# Antibody changes against a Variovorax DUF1488 protein

The target was a DUF1488 domain-containing protein from unclassified Variovorax, possibly a single domain of it.

Target sequence: MTSDAIYCFDRASVLFSIYPDGLTGRRVIAEISEDALRDLFGATGGGDSLVQACREHFGVIEQTALHHHRRDPTRPVALVTDDFSVSAVVSEA

Starting antibody Fv, with heavy (HC) and light (LC) chains each numbered sequentially: VH: QVQLVQSGSEVKKPGASVTVSCKASGYTFTSYLIHWVRQAPGQGLEWIGWIDPDTDFTNYGQKFEDRVSMTRETSISTAYMELRSLRSDDTAVYYCLTFGVRGGNLEAYWGQGTLVTVSS VL: DIQMTQSPSTLSASVGDRVTITCRASQTVGTRLAWYQQKPGKAPNILIYKTSNLANGVPARFSGGGSGTEFTLTISGLQPDDFATYYCQQTYDFPYTFGQGTKVEIK

Structure prediction before any mutation:
Amino acid sequence: MTSDAIYCFDRASVLFSIYPDGLTGRRVIAEISEDALRDLFGATGGGDSLVQACREHFGVIEQTALHHHRRDPTRPVALVTDDFSVSAVVSEA
Amino acid sequence: QVQLVQSGSEVKKPGASVTVSCKASGYTFTSYLIHWVRQAPGQGLEWIGWIDPDTDFTNYGQKFEDRVSMTRETSISTAYMELRSLRSDDTAVYYCLTFGVRGGNLEAYWGQGTLVTVSS
Amino acid sequence: DIQMTQSPSTLSASVGDRVTITCRASQTVGTRLAWYQQKPGKAPNILIYKTSNLANGVPARFSGGGSGTEFTLTISGLQPDDFATYYCQQTYDFPYTFGQGTKVEIK
């Protein structure tokens, strides 16, 4: 579980770190929208609930963020509800 | 009532360091990012970075990464920004700020600003 | 870094006028564009976030529009309190970056 997740009010998103080159490598700041956390990951309240949902489901969130970063490292990683599909995840594994 | 109160103005020589403090009140300090922004005289605004007061994690603008350190002391709800190796073009008003939501709409809370003057 | 360019740099207007300020980004910022108002000797205040959402307590005469690389702030029925400098800010990518400002002056 990541300890660096934080709700960012000006972005309406939880910010977190990913490490595309391993934990000793570079840090990339990624985000997941509050709507995705509510829609898919059980968030029910304000910032603390959103952060907790991100932490509890960090495995799939991190892998999705890494996938987006590797496809286009020049764009910010900003995950929304449509970035998470059981069919898409299964077909890409 | 949310309030951010910054330390007083500073006069520094080139090569010195400065630390600006930002004391928060009226909210849960560890739940909100603190951003730092500066404004040179007669110029626009420049974002420096943010600190997560809960974890001490930071995100700095690349321009500042080698010279800035952001820290905090949670027991006194205070954030700090240190800028090292000062040059004359670091002369600016430095602001801390945080964001929140009231009635479903974003709001911003700014410190009053701290003038840092760098001159020989 | 994403560069933000405002036009005009200075605008003279009268109470009651409709004024429009333009902000251009060097690359797409989607809808992640904010507007700030600043009066002399004071910190900025947020007016608009995510292109068109009014921040808390901002009068309805302020409105924002645009997307991608082109954005506008409009003040309909300028009031005495509105003579200030206005800044756009992209919040799409770190570092956040601001336009150089537009000063709205009394004619």

No experiment stands behind what follows: structures and binding outcomes alike are computed predictions.

## 1. LC Y96V

LC Y96, in CDR-L3, hydrogen-bonded to and packed against D10 and R11 in a target helix. With valine there, the antibody was predicted to bind far worse than its parent, the starting design. No reliable complex emerged, probably because valine lacks both tyrosine's reach and its hydroxyl.

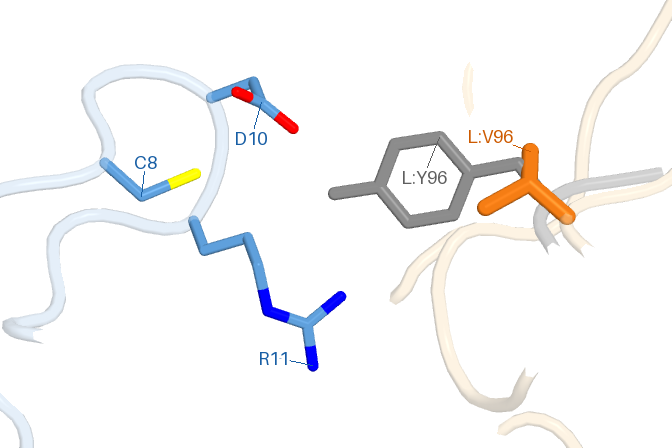
LC Y96V overlaid on the parent's pose near target C8, D10 and R11, with the old side chain gray, the new one orange and target residues blue. Dashes in these pictures mark polar contacts in a single prediction; a bond that most other predictions lack is treated as absent in the text.

## 2. LC R32K

LC R32, in CDR-L1, formed a salt bridge with target E31 and, despite their like charges, packed against target R11 and hydrogen-bonded to its backbone. The computed binding call for lysine was a loss.

Lysine kept the salt bridge and the nearby like charge but neither favorable R11 contact. The contact of HC L106 with target D10 and the bond from LC Y96 to target R11 also disappeared. Arginine's flat guanidinium group apparently supplied more than charge.

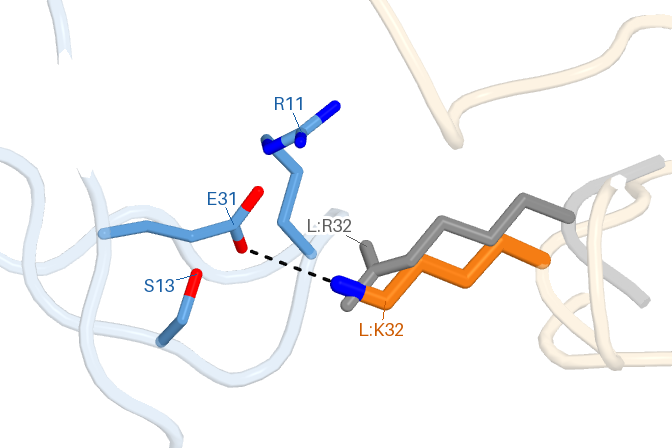
LC R32K beside target R11, S13 and E31.

## 3. LC Y92L

LC Y92, in CDR-L3, made a backbone hydrogen bond to target R11 and rested against P76 in a target loop. According to the model, leucine likely diminished binding greatly. The complex could not be placed with confidence. Aromatic rings stack well on proline, and leucine may have been a poor substitute.

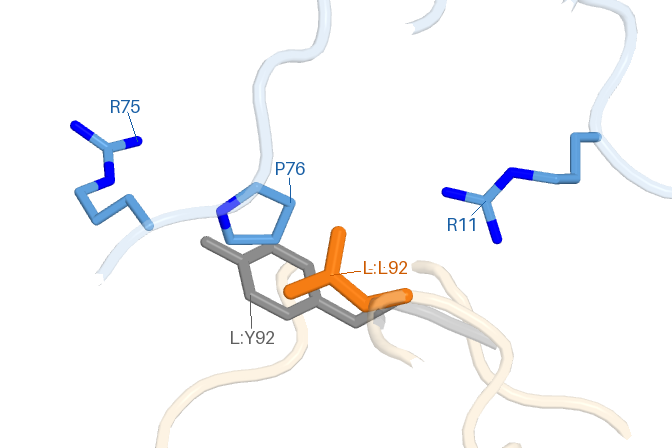
LC Y92L overlaid on the parent's pose near target R11, R75 and P76.

## 4. HC Y32S

HC Y32, in CDR-H1, lay against F9 in the target helix. Serine was expected to give the target a tighter partner, and this variant became the parent. The smaller residue still touched F9, so the ring seemed dispensable, although the contacts did not explain the gain.

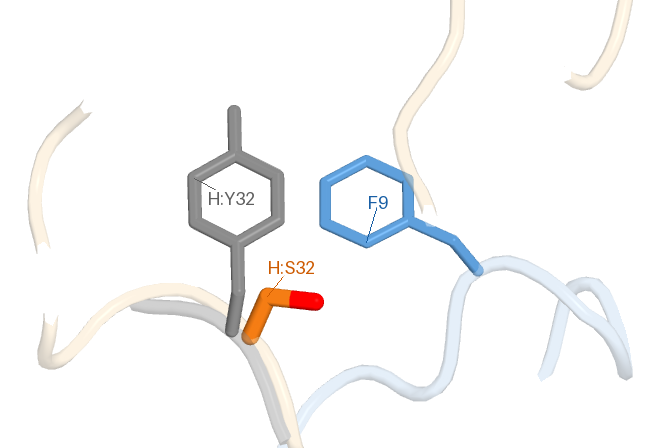
HC Y32S beside target F9.

## 5. HC L106M

HC L106, in CDR-H3, packed against target F9 and D10. With methionine, the antibody was predicted to bind worse than the parent. It kept the D10 contact but lost F9, suggesting that branched leucine fitted the aromatic ring better than a flexible, unbranched chain.

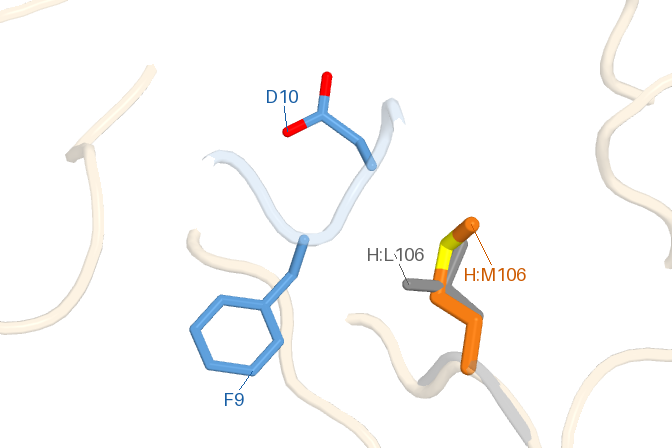
HC L106M beside target F9 and D10.

## 6. LC Y92L

In the parent carrying HC S32, LC Y92 hydrogen-bonded to target R75 in addition to its R11 and P76 contacts. The computed call for leucine was a large loss. Again no dependable pose resulted. Leucine can offer the same backbone bond, so the missing ring and hydroxyl were the likelier cause.

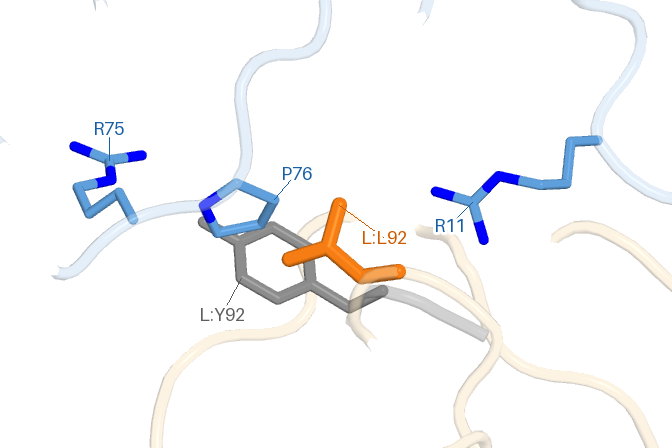
LC Y92L overlaid on the parent's pose near target R11, R75 and P76.

## 7. LC R32V

LC R32 still engaged both R11 and E31 of the target. The model indicated that valine likely weakened binding severely, and it offered no trustworthy pose. A short, nonpolar side chain could presumably neither pair with E31 nor reach R11's backbone.

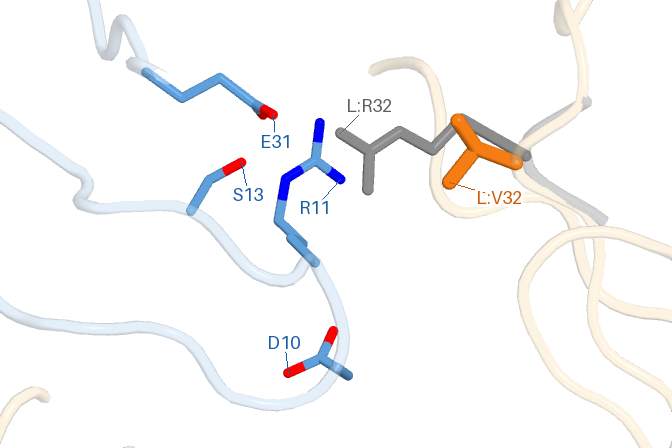
LC R32V overlaid on the parent's pose near target D10, R11, S13 and E31.

## 8. LC R32N

Asparagine, neutral but polar, replaced the same arginine linking target R11 and E31. The target was expected to find this a far looser partner, and the binding arrangement was uncertain. Together, the three replacements suggested that length and positive charge helped, with arginine's head group adding something lysine could not.

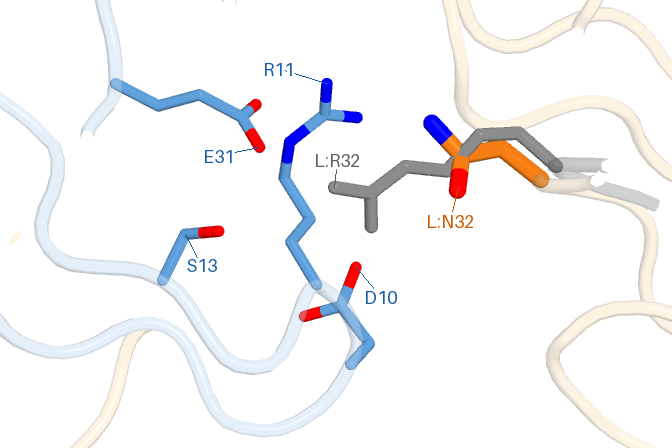
LC R32N overlaid on the parent's pose near target D10, R11, S13 and E31.

## 9. HC W50R

HC W50, in CDR-H2, covered L15 and I29 on the target's strands. With arginine, the antibody was predicted to bind far worse, and no convincing complex formed in the model. The change probably cost hydrophobic packing while putting a charge against nonpolar side chains.

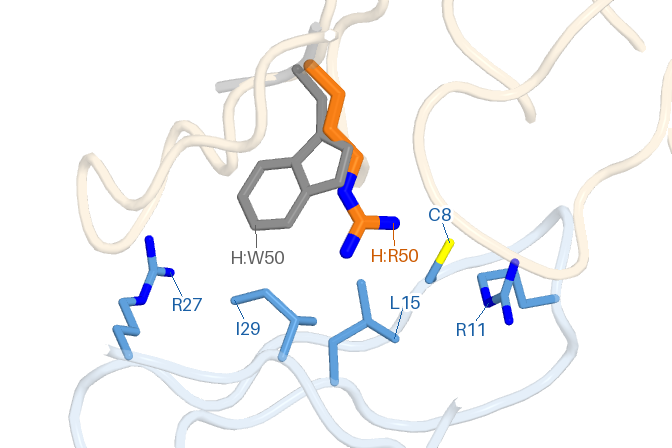
HC W50R overlaid on the parent's pose near target C8, R11, L15, R27 and I29.

## 10. LC Y96F

LC Y96 hydrogen-bonded to target D10 and R11, and phenylalanine removed only its hydroxyl. The computed call was a large loss, with no reliable pose. Since keeping the ring was not enough, the hydroxyl's bonds appeared central to this position.

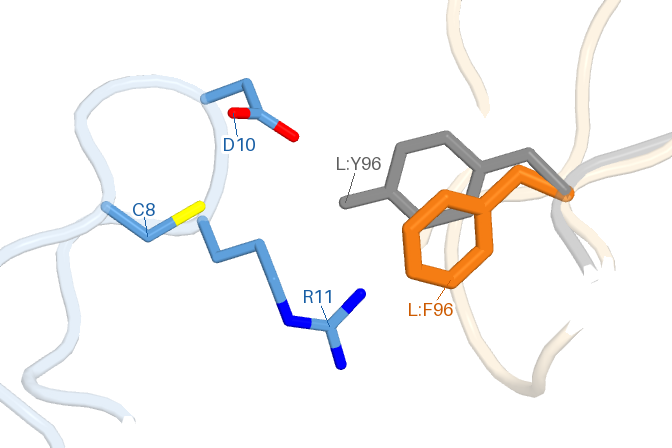
LC Y96F overlaid on the parent's pose near target C8, D10 and R11.

## 11. HC L106V

HC L106 lay against target F9 and D10, and valine shortened it by one carbon. By the model's account, this likely reduced binding sharply. The pose was uncertain, but the methionine and valine results together suggested that both leucine's shape and its reach mattered.

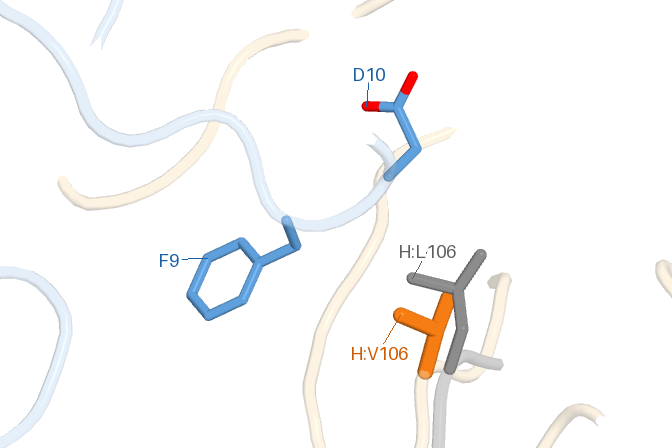
HC L106V beside target F9 and D10.

## 12. LC F94H

LC F94, in CDR-L3, packed against target R11. Histidine was expected to make the antibody a much looser partner, and the model settled on no credible complex. Its smaller, more polar ring may have suited the arginine and the nearby hydrophobic strand residues poorly.

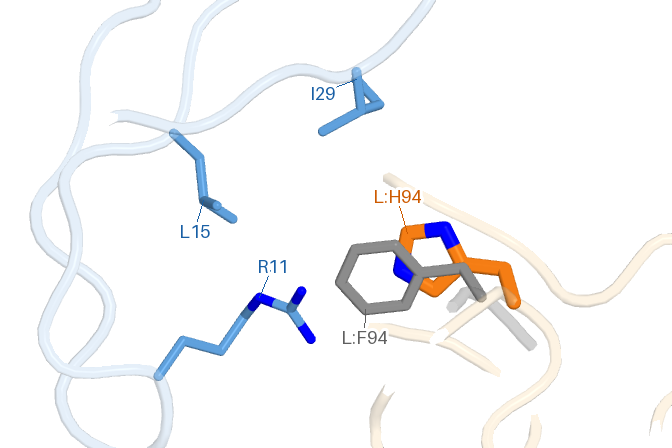
LC F94H overlaid on the parent's pose near target R11, L15 and I29.

## 13. LC D93W

LC D93, in CDR-L3, touched only target P76. With tryptophan, the antibody was predicted to bind far better, and this variant became the parent.

The indole kept P76 and also reached target R11, I29, A30 and E31. HC W50 gained a contact with target I6, and LC F94 one with L15, while packing of HC T55 on target D4 and of LC R32 on R11 was lost. The large ring probably filled space that aspartate had left open, and removing a negative charge near E31 may also have helped.

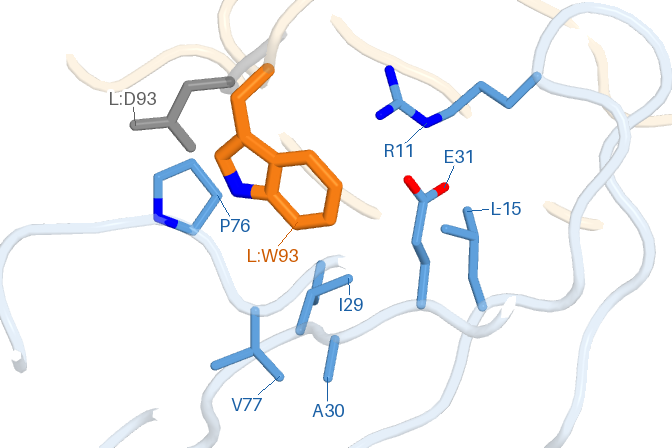
LC D93W among target R11, L15, I29, A30, E31, P76 and V77.

## 14. HC D52N

HC D52, in CDR-H2, packed against target I6. The computed call for asparagine was a gain, and the change was carried into the parent.

Asparagine kept I6 and added a hydrogen bond to the backbone of target D4, which HC T55 touched again. Its amide can donate a bond where aspartate cannot, and it likely eased repulsion from D4. These benefits apparently outweighed three lost contacts with the target: HC S32 with F9, HC W50 with I6, and the HC H35 bond to D10.

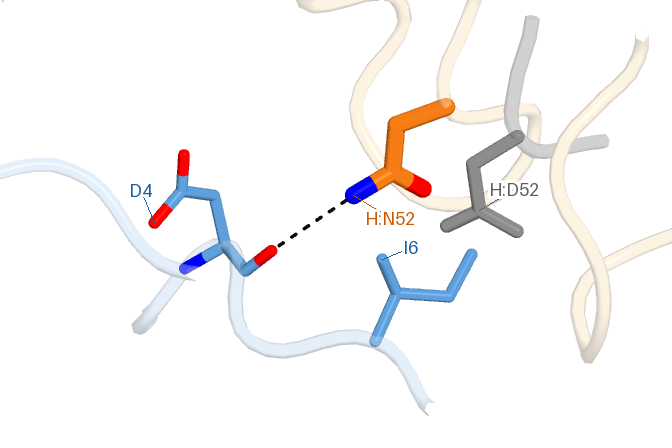
HC D52N beside target D4 and I6.

## 15. HC L33I

HC L33, in CDR-H1, sat against I6 and C8 on a target strand. In the model, isoleucine likely had little effect on binding, and the parent was retained.

Isoleucine kept both contacts and added target L15. HC S32 regained target F9, HC H35 its bond to D10, and LC F94 its packing on R11. Either hydrophobic isomer seemed to fit, and the extra contacts brought no evident advantage.

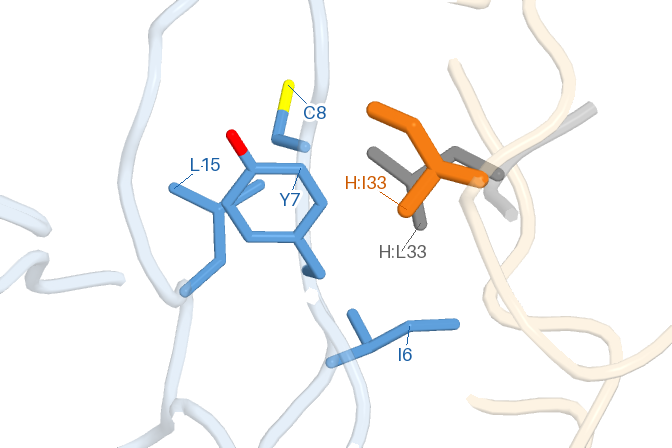
HC L33I beside target I6, Y7, C8 and L15.

## 16. LC Y96F

In the parent now carrying LC W93 and HC N52, LC Y96 still hydrogen-bonded to target D10 and R11. With phenylalanine, the target was expected to find a far looser partner.

The ring merely grazed R11, and both bonds were gone. Target R11 also lost its backbone bond with LC Y92 and its packing with LC W93, and HC W50 left target L15. New contacts of LC W93 with target R75 and LC F94 with I29 did not compensate. The hydroxyl probably helped hold its neighbors in place.

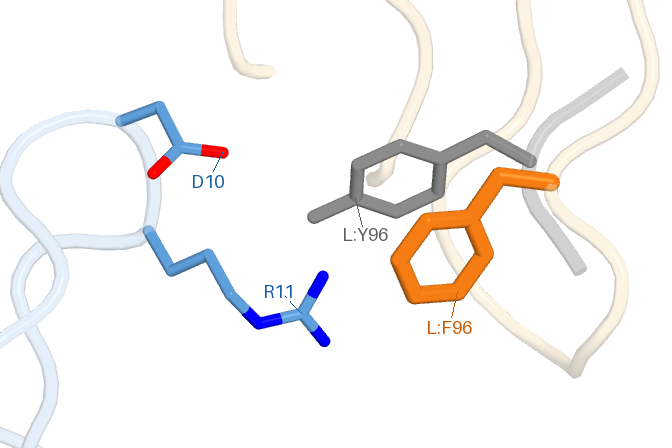
LC Y96F beside target D10 and R11.

## What the predictions favor

The best design was variant 14, combining HC Y32S, LC D93W and HC D52N. It was predicted to bind far better than the starting antibody, with a confidently modelled interface.

Final sequence: VH: QVQLVQSGSEVKKPGASVTVSCKASGYTFTSSLIHWVRQAPGQGLEWIGWINPDTDFTNYGQKFEDRVSMTRETSISTAYMELRSLRSDDTAVYYCLTFGVRGGNLEAYWGQGTLVTVSS VL: DIQMTQSPSTLSASVGDRVTITCRASQTVGTRLAWYQQKPGKAPNILIYKTSNLANGVPARFSGGGSGTEFTLTISGLQPDDFATYYCQQTYWFPYTFGQGTKVEIK

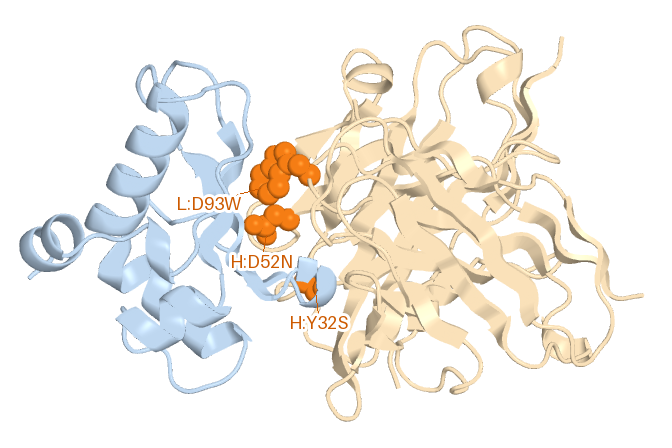
The final complex, with the target pale blue, the antibody pale orange and side chains differing from the start as orange spheres.

The predictions centered on the target helix at F9, D10 and R11. They favored a tyrosine hydroxyl at LC 96 to bond with D10 and R11, arginine at LC 32 beside R11, and leucine at HC 106 against F9 and D10. Serine was preferred to tyrosine at HC 32.

Around that helix, they favored large aromatics: tyrosine at LC 92 against target P76, tryptophan at LC 93 spanning target R11, I29 to E31 and P76, phenylalanine at LC 94 against target L15, and tryptophan at HC 50 over target L15 and I29. Near target D4 and I6, a neutral amide suited HC 52, while HC 33 accepted leucine or isoleucine.

The models argued against removing the LC 96 hydroxyl, substituting LC R32 even with lysine, reshaping HC L106, trading the rings at LC 92, LC 94 or HC 50 for less aromatic or more polar side chains, and leaving aspartate at LC 93 or HC 52.